# A nanobody interface with the putative membrane protein YkoI

The target is YkoI from the Rhizobium/Agrobacterium group, possibly a single domain of it: MNMVRPQVLDGVKSGRYRSLREVLANVNMPEGSRLIDVDLRHMTGGDFYLLTIKDVSGRFRTLKVDARTGKPP

The starting nanobody is: QVQLQESGGGLVQPGGSLRLSCAASGLTGDIEALSWYRQAPGKERELVATTYVAFPSTQYADSVKGRFTISRDNAKNTVSLQMNSLKPEDTAVYYCNLLQDVGGKVEEYWGQGTQVTVSS

Co-folded model of the target and the binder:
């Protein structure tokens, strides 16, 4: 079951963070991979969406996107 | 201008079912998410269910899991909430909520609400 954290929704609603539609359009997902989770982390250097994907081999990987710009760092 | 119209509320006995619908019109961008919220007298408005369009995901409040189902009709810009096994605690005004993505910035819209009353 795919999960989107409540603070992601709040940040997008307030205009603090770019929409998930824009973020997903800016990310180069490996072919055949599937997005399974979106989290938001406050880190040194800013706020980031952490996108958890499952690749074709079943391995999990995390992609990092700047939540304020909507682009990979 | 974006407008949301809820329908399907009413009075039902405990254990009964209702189906709420929300029709969206006037969209100028893409839908980010559609949600149902509810507000009982004297309580804060609370999230009941969300369906994301940009990232296929549905979420439910713990109090309604297994009883309520959110669904979207792709052709009609309509979101529905099937409410089964209703309890008196589900009594509230139910609001449709839409997040529209306009150039990567999200705008929030609310419906006027529809009353659901679960009582003997």
């Amino acid at each position: 079951m795919n999960m989107v954290r409540p603070q992601v929704l709040d940040g997008v609603k307030s205009g603090r963070y770019r929409s998930l539609r824009e973020v997903l359009a800016n990310v180069n997902m490996p072919e055949g991979s599937r997005l399974i989770d979106v989290d938001l982390r406050h880190m040194t250097g800013g706020d980031f969406y952490l996108l958890t994907i499952k690749d074709v081999s079943g391995r999990f990987r995390t992609l990092k996107v700047d939540a304020r710009t909507g682009k990979p760092p | 201008q974006v407008q949301l119209q809820e329908s399907g509320g009413g009075l039902v006995q405990p254990g009964g079912s209702l189906r709420l619908s929300c029709a969206a019109s006037g969209l100028t961008g893409d839908i980010e998410a559609l949600s149902w919220y509810r507000q009982a007298p004297g309580k804060e408005r609370e999230l009941v269910a969300t369906t994301y369009v940009a990232f296929p995901s549905t979420q439910y409040a713990d109090s309604v899991k297994g009883r309520f189902t959110i669904s979207r009709d792709n052709a009609k810009n309509t979101v529905s909430l099937q409410m089964n096994s209703l309890k008196p605690e589900d009594t509230a005004v139910y609001y449709c909520n839409l997040l529209q993505d306009v150039g990567g910035k999200v705008e929030e819209y609310w419906g006027q609400g529809t009353q659901v009353t679960v009582s003997s």

In the starting model, the nanobody's CDR2 lies against the target's N-terminal loop and a nonpolar patch formed by helical Leu9 and Leu20 and strand residues Leu35 and Val38. CDR1 and CDR3 meet the more polar surface around target Lys13, Ser19 and Arg21. Numbering is sequential along each chain and follows no antibody scheme.

All structures and binding outcomes here are predicted, not measured. Each mutant is built on and compared with the baseline, the best design so far.

## Around target Lys13, Ser19 and Arg21

Glu32→Ser in CDR1 is expected to reduce affinity. The glutamate rests against target Ser19 and Leu20 and hydrogen-bonds to the backbone of Leu20 and Arg21. Serine is probably too short to do the same, though the mutant cannot be placed reliably on the target.

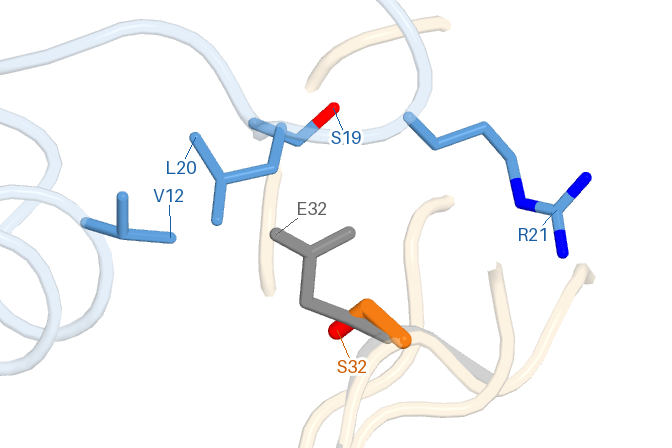
Glu32→Ser overlaid on the baseline pose near target Val12, Ser19, Leu20 and Arg21, with the old side chain gray, the new one orange and the target blue. Each close-up shows one of several predicted models, with close polar atoms joined by dashes; the discussion ignores those that don't recur across predictions.

With Leu99→Asp in CDR3, predicted affinity decreases. Leu99 lies against target Lys13, presumably along its hydrocarbon stem. Aspartate could in principle pair with the lysine, but no convincing bound arrangement emerges, so this spot may suit a nonpolar group better than a charge.

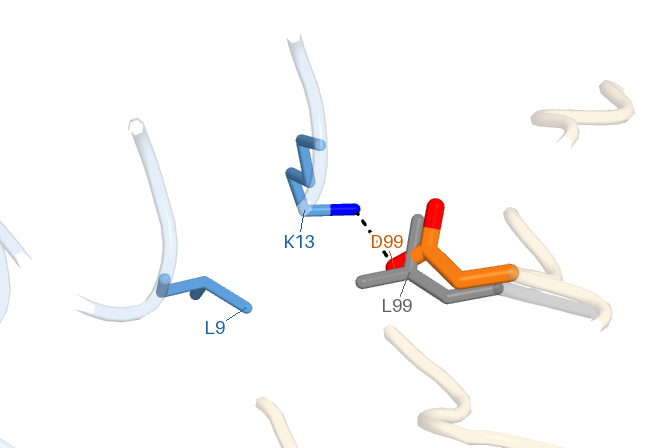
Leu99→Asp beside target Leu9 and Lys13.

The combination of Gln59→Leu, Gly104→Tyr and Val106→Tyr is computed to be unfavorable. Leucine cannot make Gln59's hydrogen bond to the backbone of target Val4. The tyrosines may crowd the place where Gly104 pairs backbones with target Ser19 and Val106 touches target Val12 and Ser19. The resulting pose is uncertain, and the effects cannot be separated.

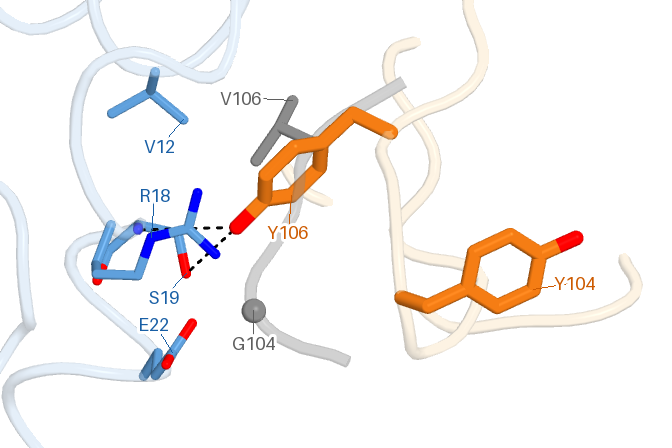
Gly104→Tyr and Val106→Tyr near target Val12, Arg18, Ser19 and Glu22.

## CDR2 and the nonpolar patch

Together, Tyr52→Phe, Gly104→Ala and Glu108→Ile are predicted to destabilize the complex. Phenylalanine keeps the ring that meets target Val4, Leu9 and Leu20, but isoleucine cannot form Glu108's salt bridge to target Lys13, and alanine may disturb the backbone bond to target Ser19. Without a dependable model, these remain possibilities.

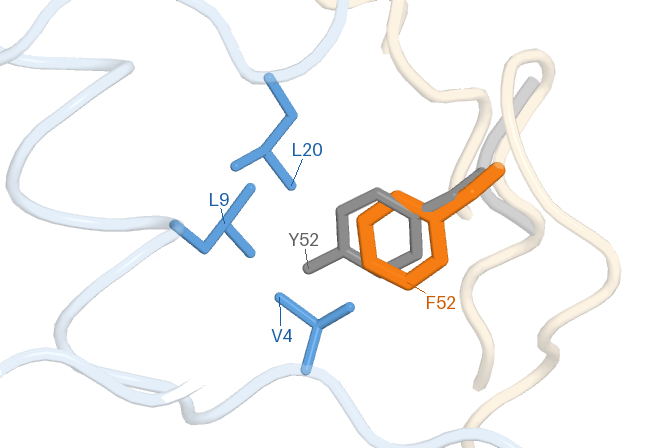
Tyr52→Phe overlaid on the baseline pose, with target Val4, Leu9 and Leu20.

Phe55→Val is expected to enhance affinity, and this mutant becomes the baseline. Valine keeps the contacts with target Val4 and Leu35 and gives up the one with Val38. That loss does not explain a gain, but perhaps the smaller side chain lets CDR2 settle more easily.

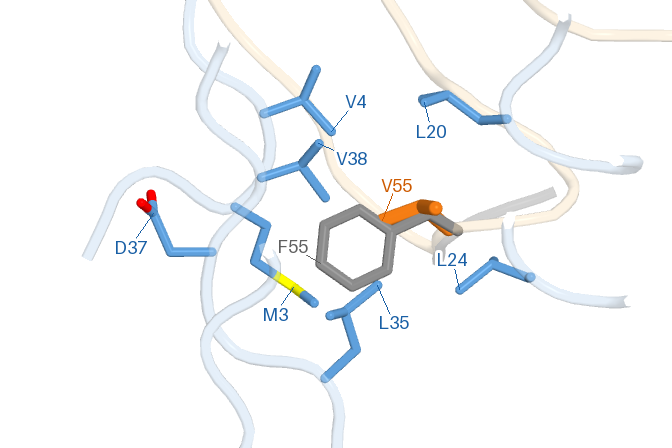
Phe55→Val among target Val4, Leu20, Leu24, Leu35 and Val38.

Predicted affinity decreases sharply with Ala54→Phe, Val55→Ile and Glu108→Asp. The CDR2 mutations add bulk against target Arg21, Val4 and Leu35, while aspartate shortens the reach toward target Lys13. Crowding or a weakened salt bridge could be responsible, but the binding geometry is unresolved.

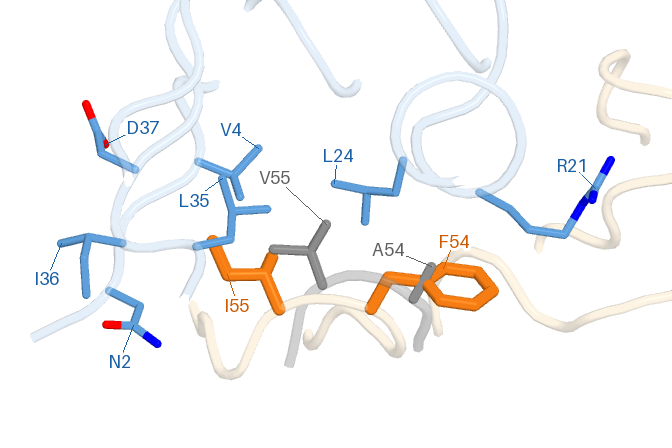
Ala54→Phe and Val55→Ile near target Val4, Arg21, Leu24 and Leu35.

A mutant carrying Val55→Phe, Asp101→Glu and Glu108→Asp is computed to be unfavorable. It restores the less favored ring at 55 and resizes the acids that form salt bridges with the target, Asp101 with Arg21 and Glu108 with Lys13. Conserving charge need not conserve reach, although no trustworthy pose is available to check this.

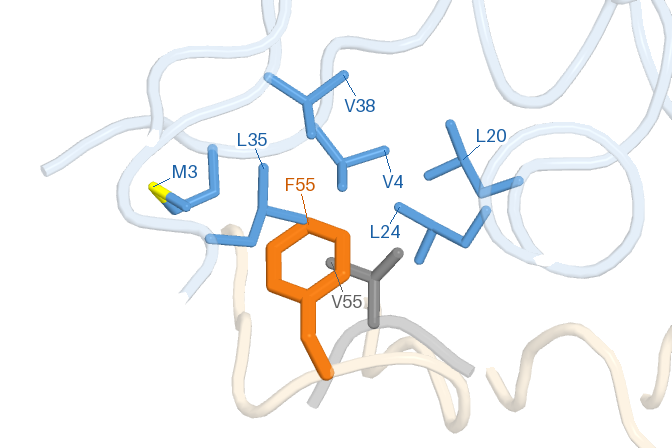
Val55→Phe with target Val4, Leu20, Leu24, Leu35 and Val38.

Tyr52→Phe, Ala54→Leu and Pro56→Ile are jointly predicted to stabilize the complex, and all are carried forward. The nanobody shifts on the target. Phe52 keeps target Leu9 and Leu20 and trades Val4 for Arg5 and Val8, while Leu54 touches target Leu24 as well as Arg21. Where Pro56 only grazes target Met3, Ile56 lies against target Arg34 and Ile36 and pairs its backbone with Leu35.

In the new pose, nanobody Ser57 also pairs backbones with target Ile36, although earlier hydrogen bonds to target Val4, Lys13 and Arg18 are lost. Proline lacks a backbone NH, so replacing it plausibly lets CDR2 run along the target's strand. Still, the gain belongs to the mutations as a set.

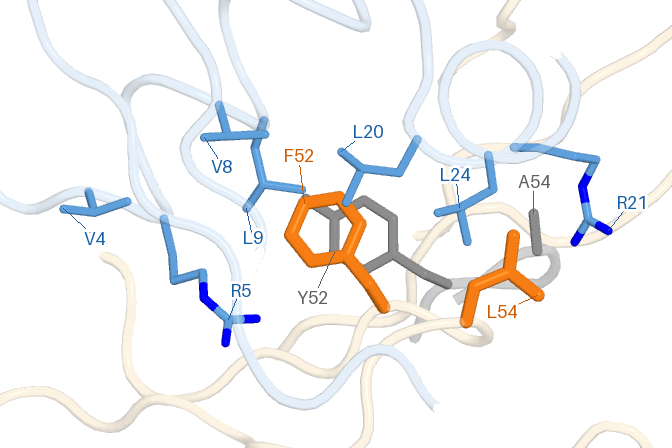
Tyr52→Phe and Ala54→Leu with target Arg5, Val8, Leu9, Leu20, Arg21 and Leu24.

## The target's strand and the helix bearing Lys13

Introducing Ile56→Tyr, Ser57→Tyr and Val106→Leu is expected to hurt badly. Ile56 fits against the target strand, and little Ser57 hydrogen-bonds to target Arg5, Ile36 and Asp37. Adjacent aromatic rings may not fit there, and leucine could alter the contact with target Val12. The prediction settles on no clear binding mode.

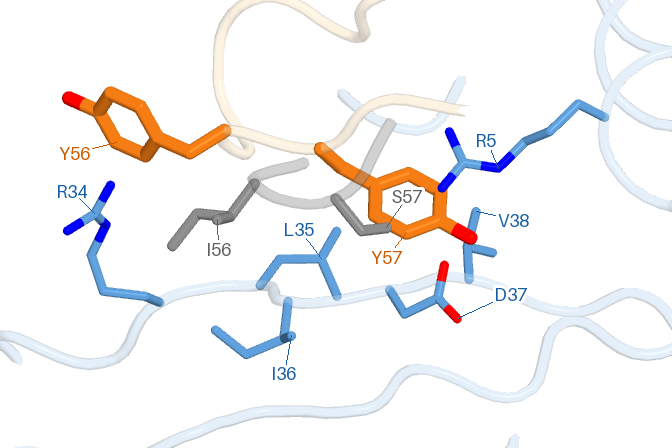
Ile56→Tyr and Ser57→Tyr overlaid on the baseline pose, beside target Arg5 and Arg34 through Val38.

Phe52→Tyr, Ile56→Pro and Ser57→Gly are computed to be strongly unfavorable as a group. Proline and glycine are poor strand formers and probably disrupt the pairing with target Leu35 and Ile36, while tyrosine brings a hydroxyl toward the nonpolar patch. The mutant's placement is too uncertain to confirm either effect.

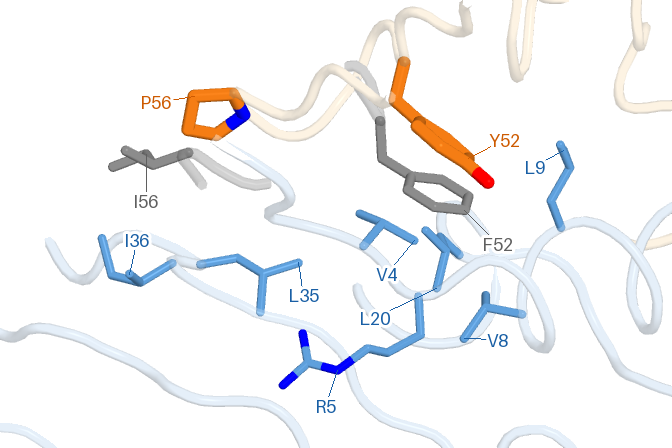
Phe52→Tyr and Ile56→Pro near target Val8, Leu9, Leu20, Leu35 and Ile36.

Leu99→Ser is predicted to destabilize the complex severely. Serine loses target Lys13 and only brushes Leu9. The effect spreads: nanobody Glu32 loses its packing against target Leu20 and its bond to the Arg21 backbone, and framework Leu47 leaves target Leu9. Taken with the aspartate mutant, this suggests that nonpolar bulk at 99 helps seat the wider interface.

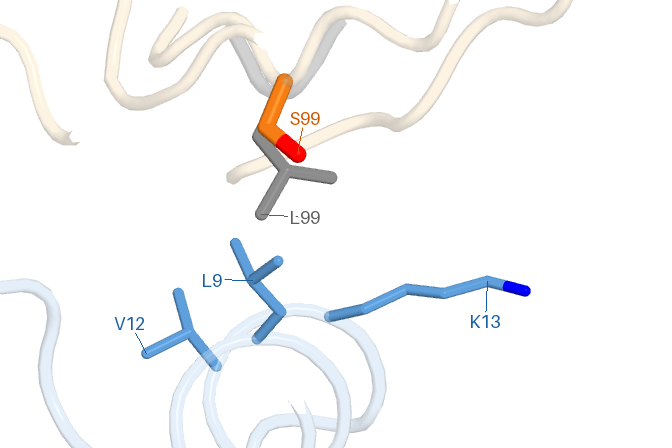
Leu99→Ser with target Leu9, Val12 and Lys13.

With Phe52→Tyr, Ile56→Val, Ser57→Arg and Gln59→Phe, predicted affinity is essentially unchanged, so the baseline stays. Val56 and Arg57 preserve the backbone pairing, Arg57 forms a salt bridge with target Asp37, and Tyr52 bonds to the backbone of target Leu9. Phe59 still touches target Arg5, but the hydrogen bonds from 57 and 59 to that residue disappear. Gains and losses may simply cancel.

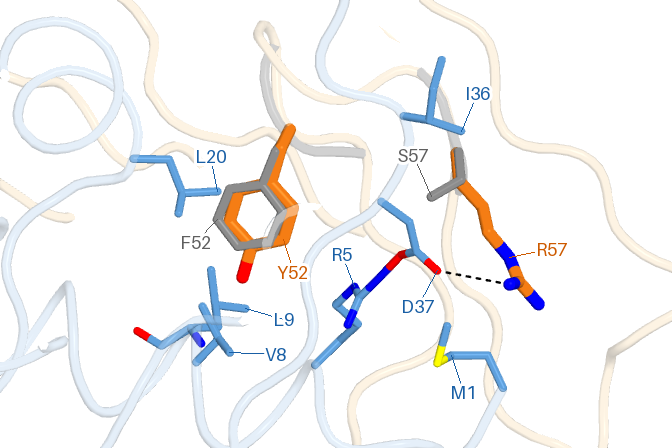
Phe52→Tyr and Ser57→Arg near target Arg5, Val8, Leu9, Leu20, Ile36 and Asp37.

## CDR1 and the neighboring loops

Predicted affinity increases with Thr28→Ile, Gly29→Ser, Thr58→Pro and Val106→Ile, which all enter the baseline. Positions 28 and 29 make no lasting target contact before or after, and 58 merely skims the N-terminal loop. Ile106 meets target Val12 just as valine does, perhaps covering it more fully.

Elsewhere, nanobody Leu47, Phe52 and Gln59 gain contacts with target Val4, Val38 and Asn2, respectively, while the hydrogen bonds from Glu32 to target Arg21 and from Ser57 to target Asp37 are lost. The contacts point to no single cause.

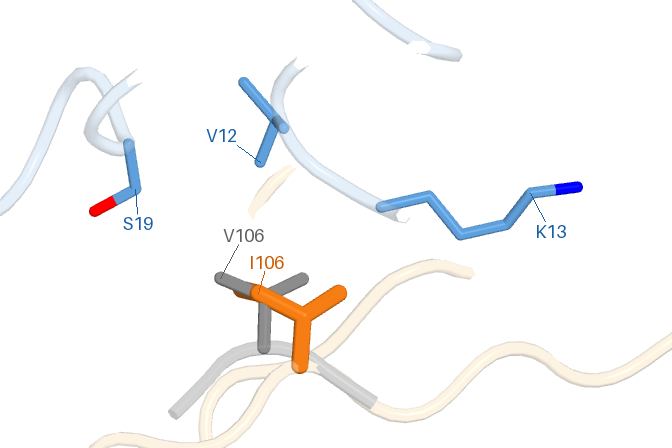
Val106→Ile beside target Val12, Lys13 and Ser19.

The set Asp30→Trp, Glu32→Phe, Thr50→Asp and Glu108→Trp is expected to reduce affinity greatly. Large aromatics replace the acids that touch target Arg21, bond to the Leu20 backbone and pair with Lys13. Meanwhile, position 50 brings a charge next to target Leu9. Each looks like a chemical mismatch, and no credible pose is found.

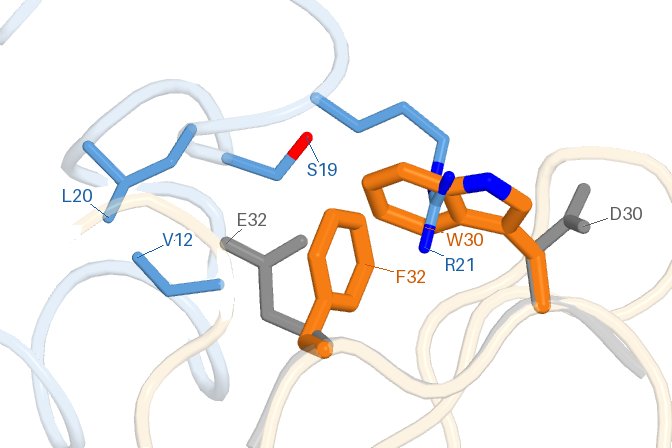
Asp30→Trp and Glu32→Phe overlaid on the baseline pose, with target Val12, Ser19, Leu20 and Arg21.

Ile31→Asn is computed to be highly unfavorable. Ile31 bonds to target Arg21 through its own backbone, which asparagine could also do, so the contact does not explain the result. The isoleucine may support the shape of CDR1, but the mutant's model is too doubtful to tell.

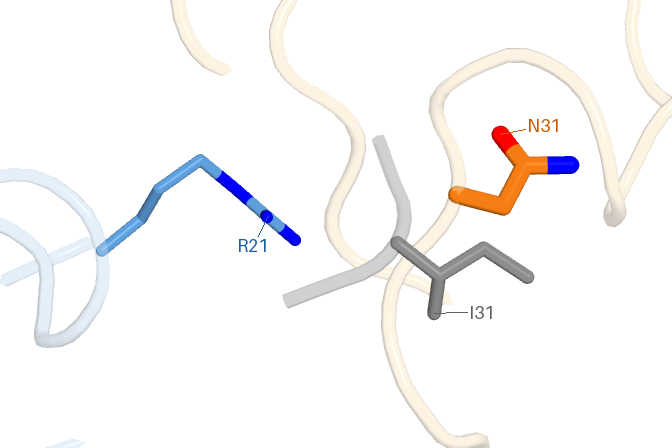
Ile31→Asn overlaid on the baseline pose next to target Arg21.

## CDR2 between the target's strand and N-terminal loop

Combining Val55→Phe, Ile56→Pro, Ser57→Gly and Ile106→Val is predicted to destabilize the complex markedly. Phe55 adds contacts with target Arg5 and Val38, and Val106 still meets target Val12. However, Pro56 and Gly57 lose the backbone pairing with target Leu35 and Ile36. Extra side-chain contact apparently cannot replace that pairing, though no mutation is isolated here.

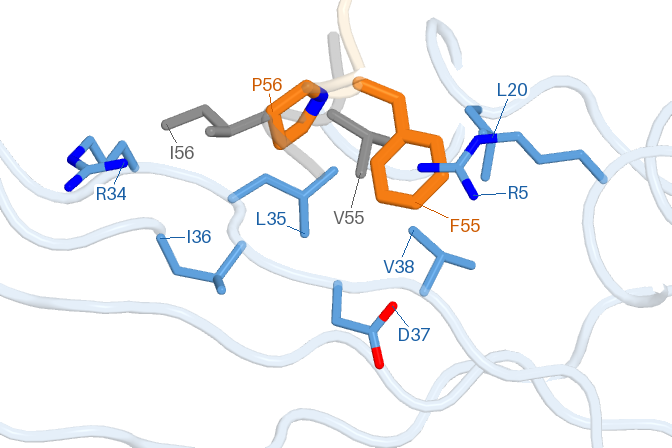
Val55→Phe and Ile56→Pro with target Arg5, Leu20 and Arg34 through Val38.

Ala33→Phe, Ser35→His and Gln59→Leu are together expected to hurt a great deal. Nanobody Ala33 and Ser35 lie just within reach of target Leu9, and there may be no room for rings. Gln59 rests along target Asn2, Met3 and Val4 and makes a hydrogen bond to the Val38 backbone that leucine's side chain cannot supply. Where this mutant would sit is unclear.

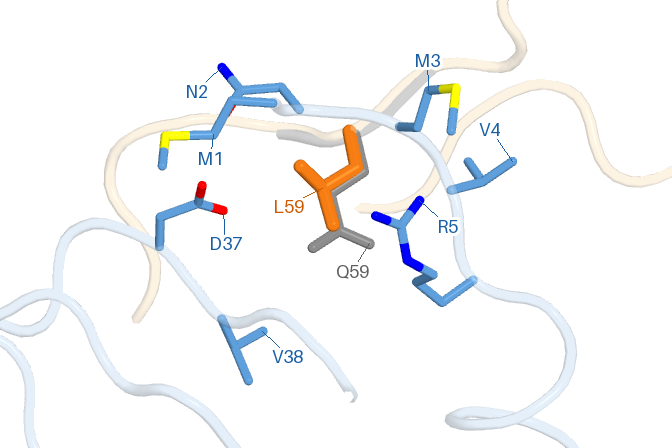
Gln59→Leu overlaid on the baseline pose, near target Met1 through Arg5, Asp37 and Val38.

## The whole interface

The best design carries Thr28→Ile, Gly29→Ser, Tyr52→Phe, Ala54→Leu, Phe55→Val, Pro56→Ile, Thr58→Pro and Val106→Ile. Its interface is modelled with confidence, and it is computed to be far more favorable than the start.

Its sequence is: QVQLQESGGGLVQPGGSLRLSCAASGLISDIEALSWYRQAPGKERELVATTFVLVISPQYADSVKGRFTISRDNAKNTVSLQMNSLKPEDTAVYYCNLLQDVGGKIEEYWGQGTQVTVSS

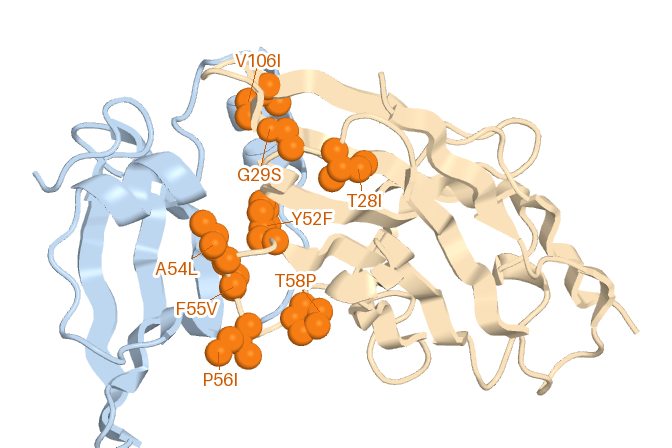
The final complex, with the target pale blue, the nanobody pale orange and the side chains that differ from the start as orange spheres.

The predictions favor a binder whose positions 56 and 57 pair backbones with target Leu35 and Ile36. A β-branched residue at 56 suits this, as Ile56 with Ser57 or Val56 with Arg57. Nearby, the favored arrangement has an aromatic ring at 52 against target Val8, Leu9 and Leu20, leucine at 54 toward target Leu24, and a compact valine at 55. Gln59 and framework Leu47, Tyr60 and Asp62 hold the target's N-terminal loop.

On the helical side, the predictions favor keeping nonpolar Ile31 and Leu99, along with a glutamate at 32 to reach the target backbone. A branched aliphatic residue at 106 against target Val12 and a glutamate at 108 against target Lys13 also appear suitable, though that evidence comes only from combined mutations. The predictions argue against small polar residues at 31, 32 or 99, phenylalanine at 55, a proline–glycine or tyrosine pair at 56 and 57, and wholesale replacement of the acidic contacts with aromatics.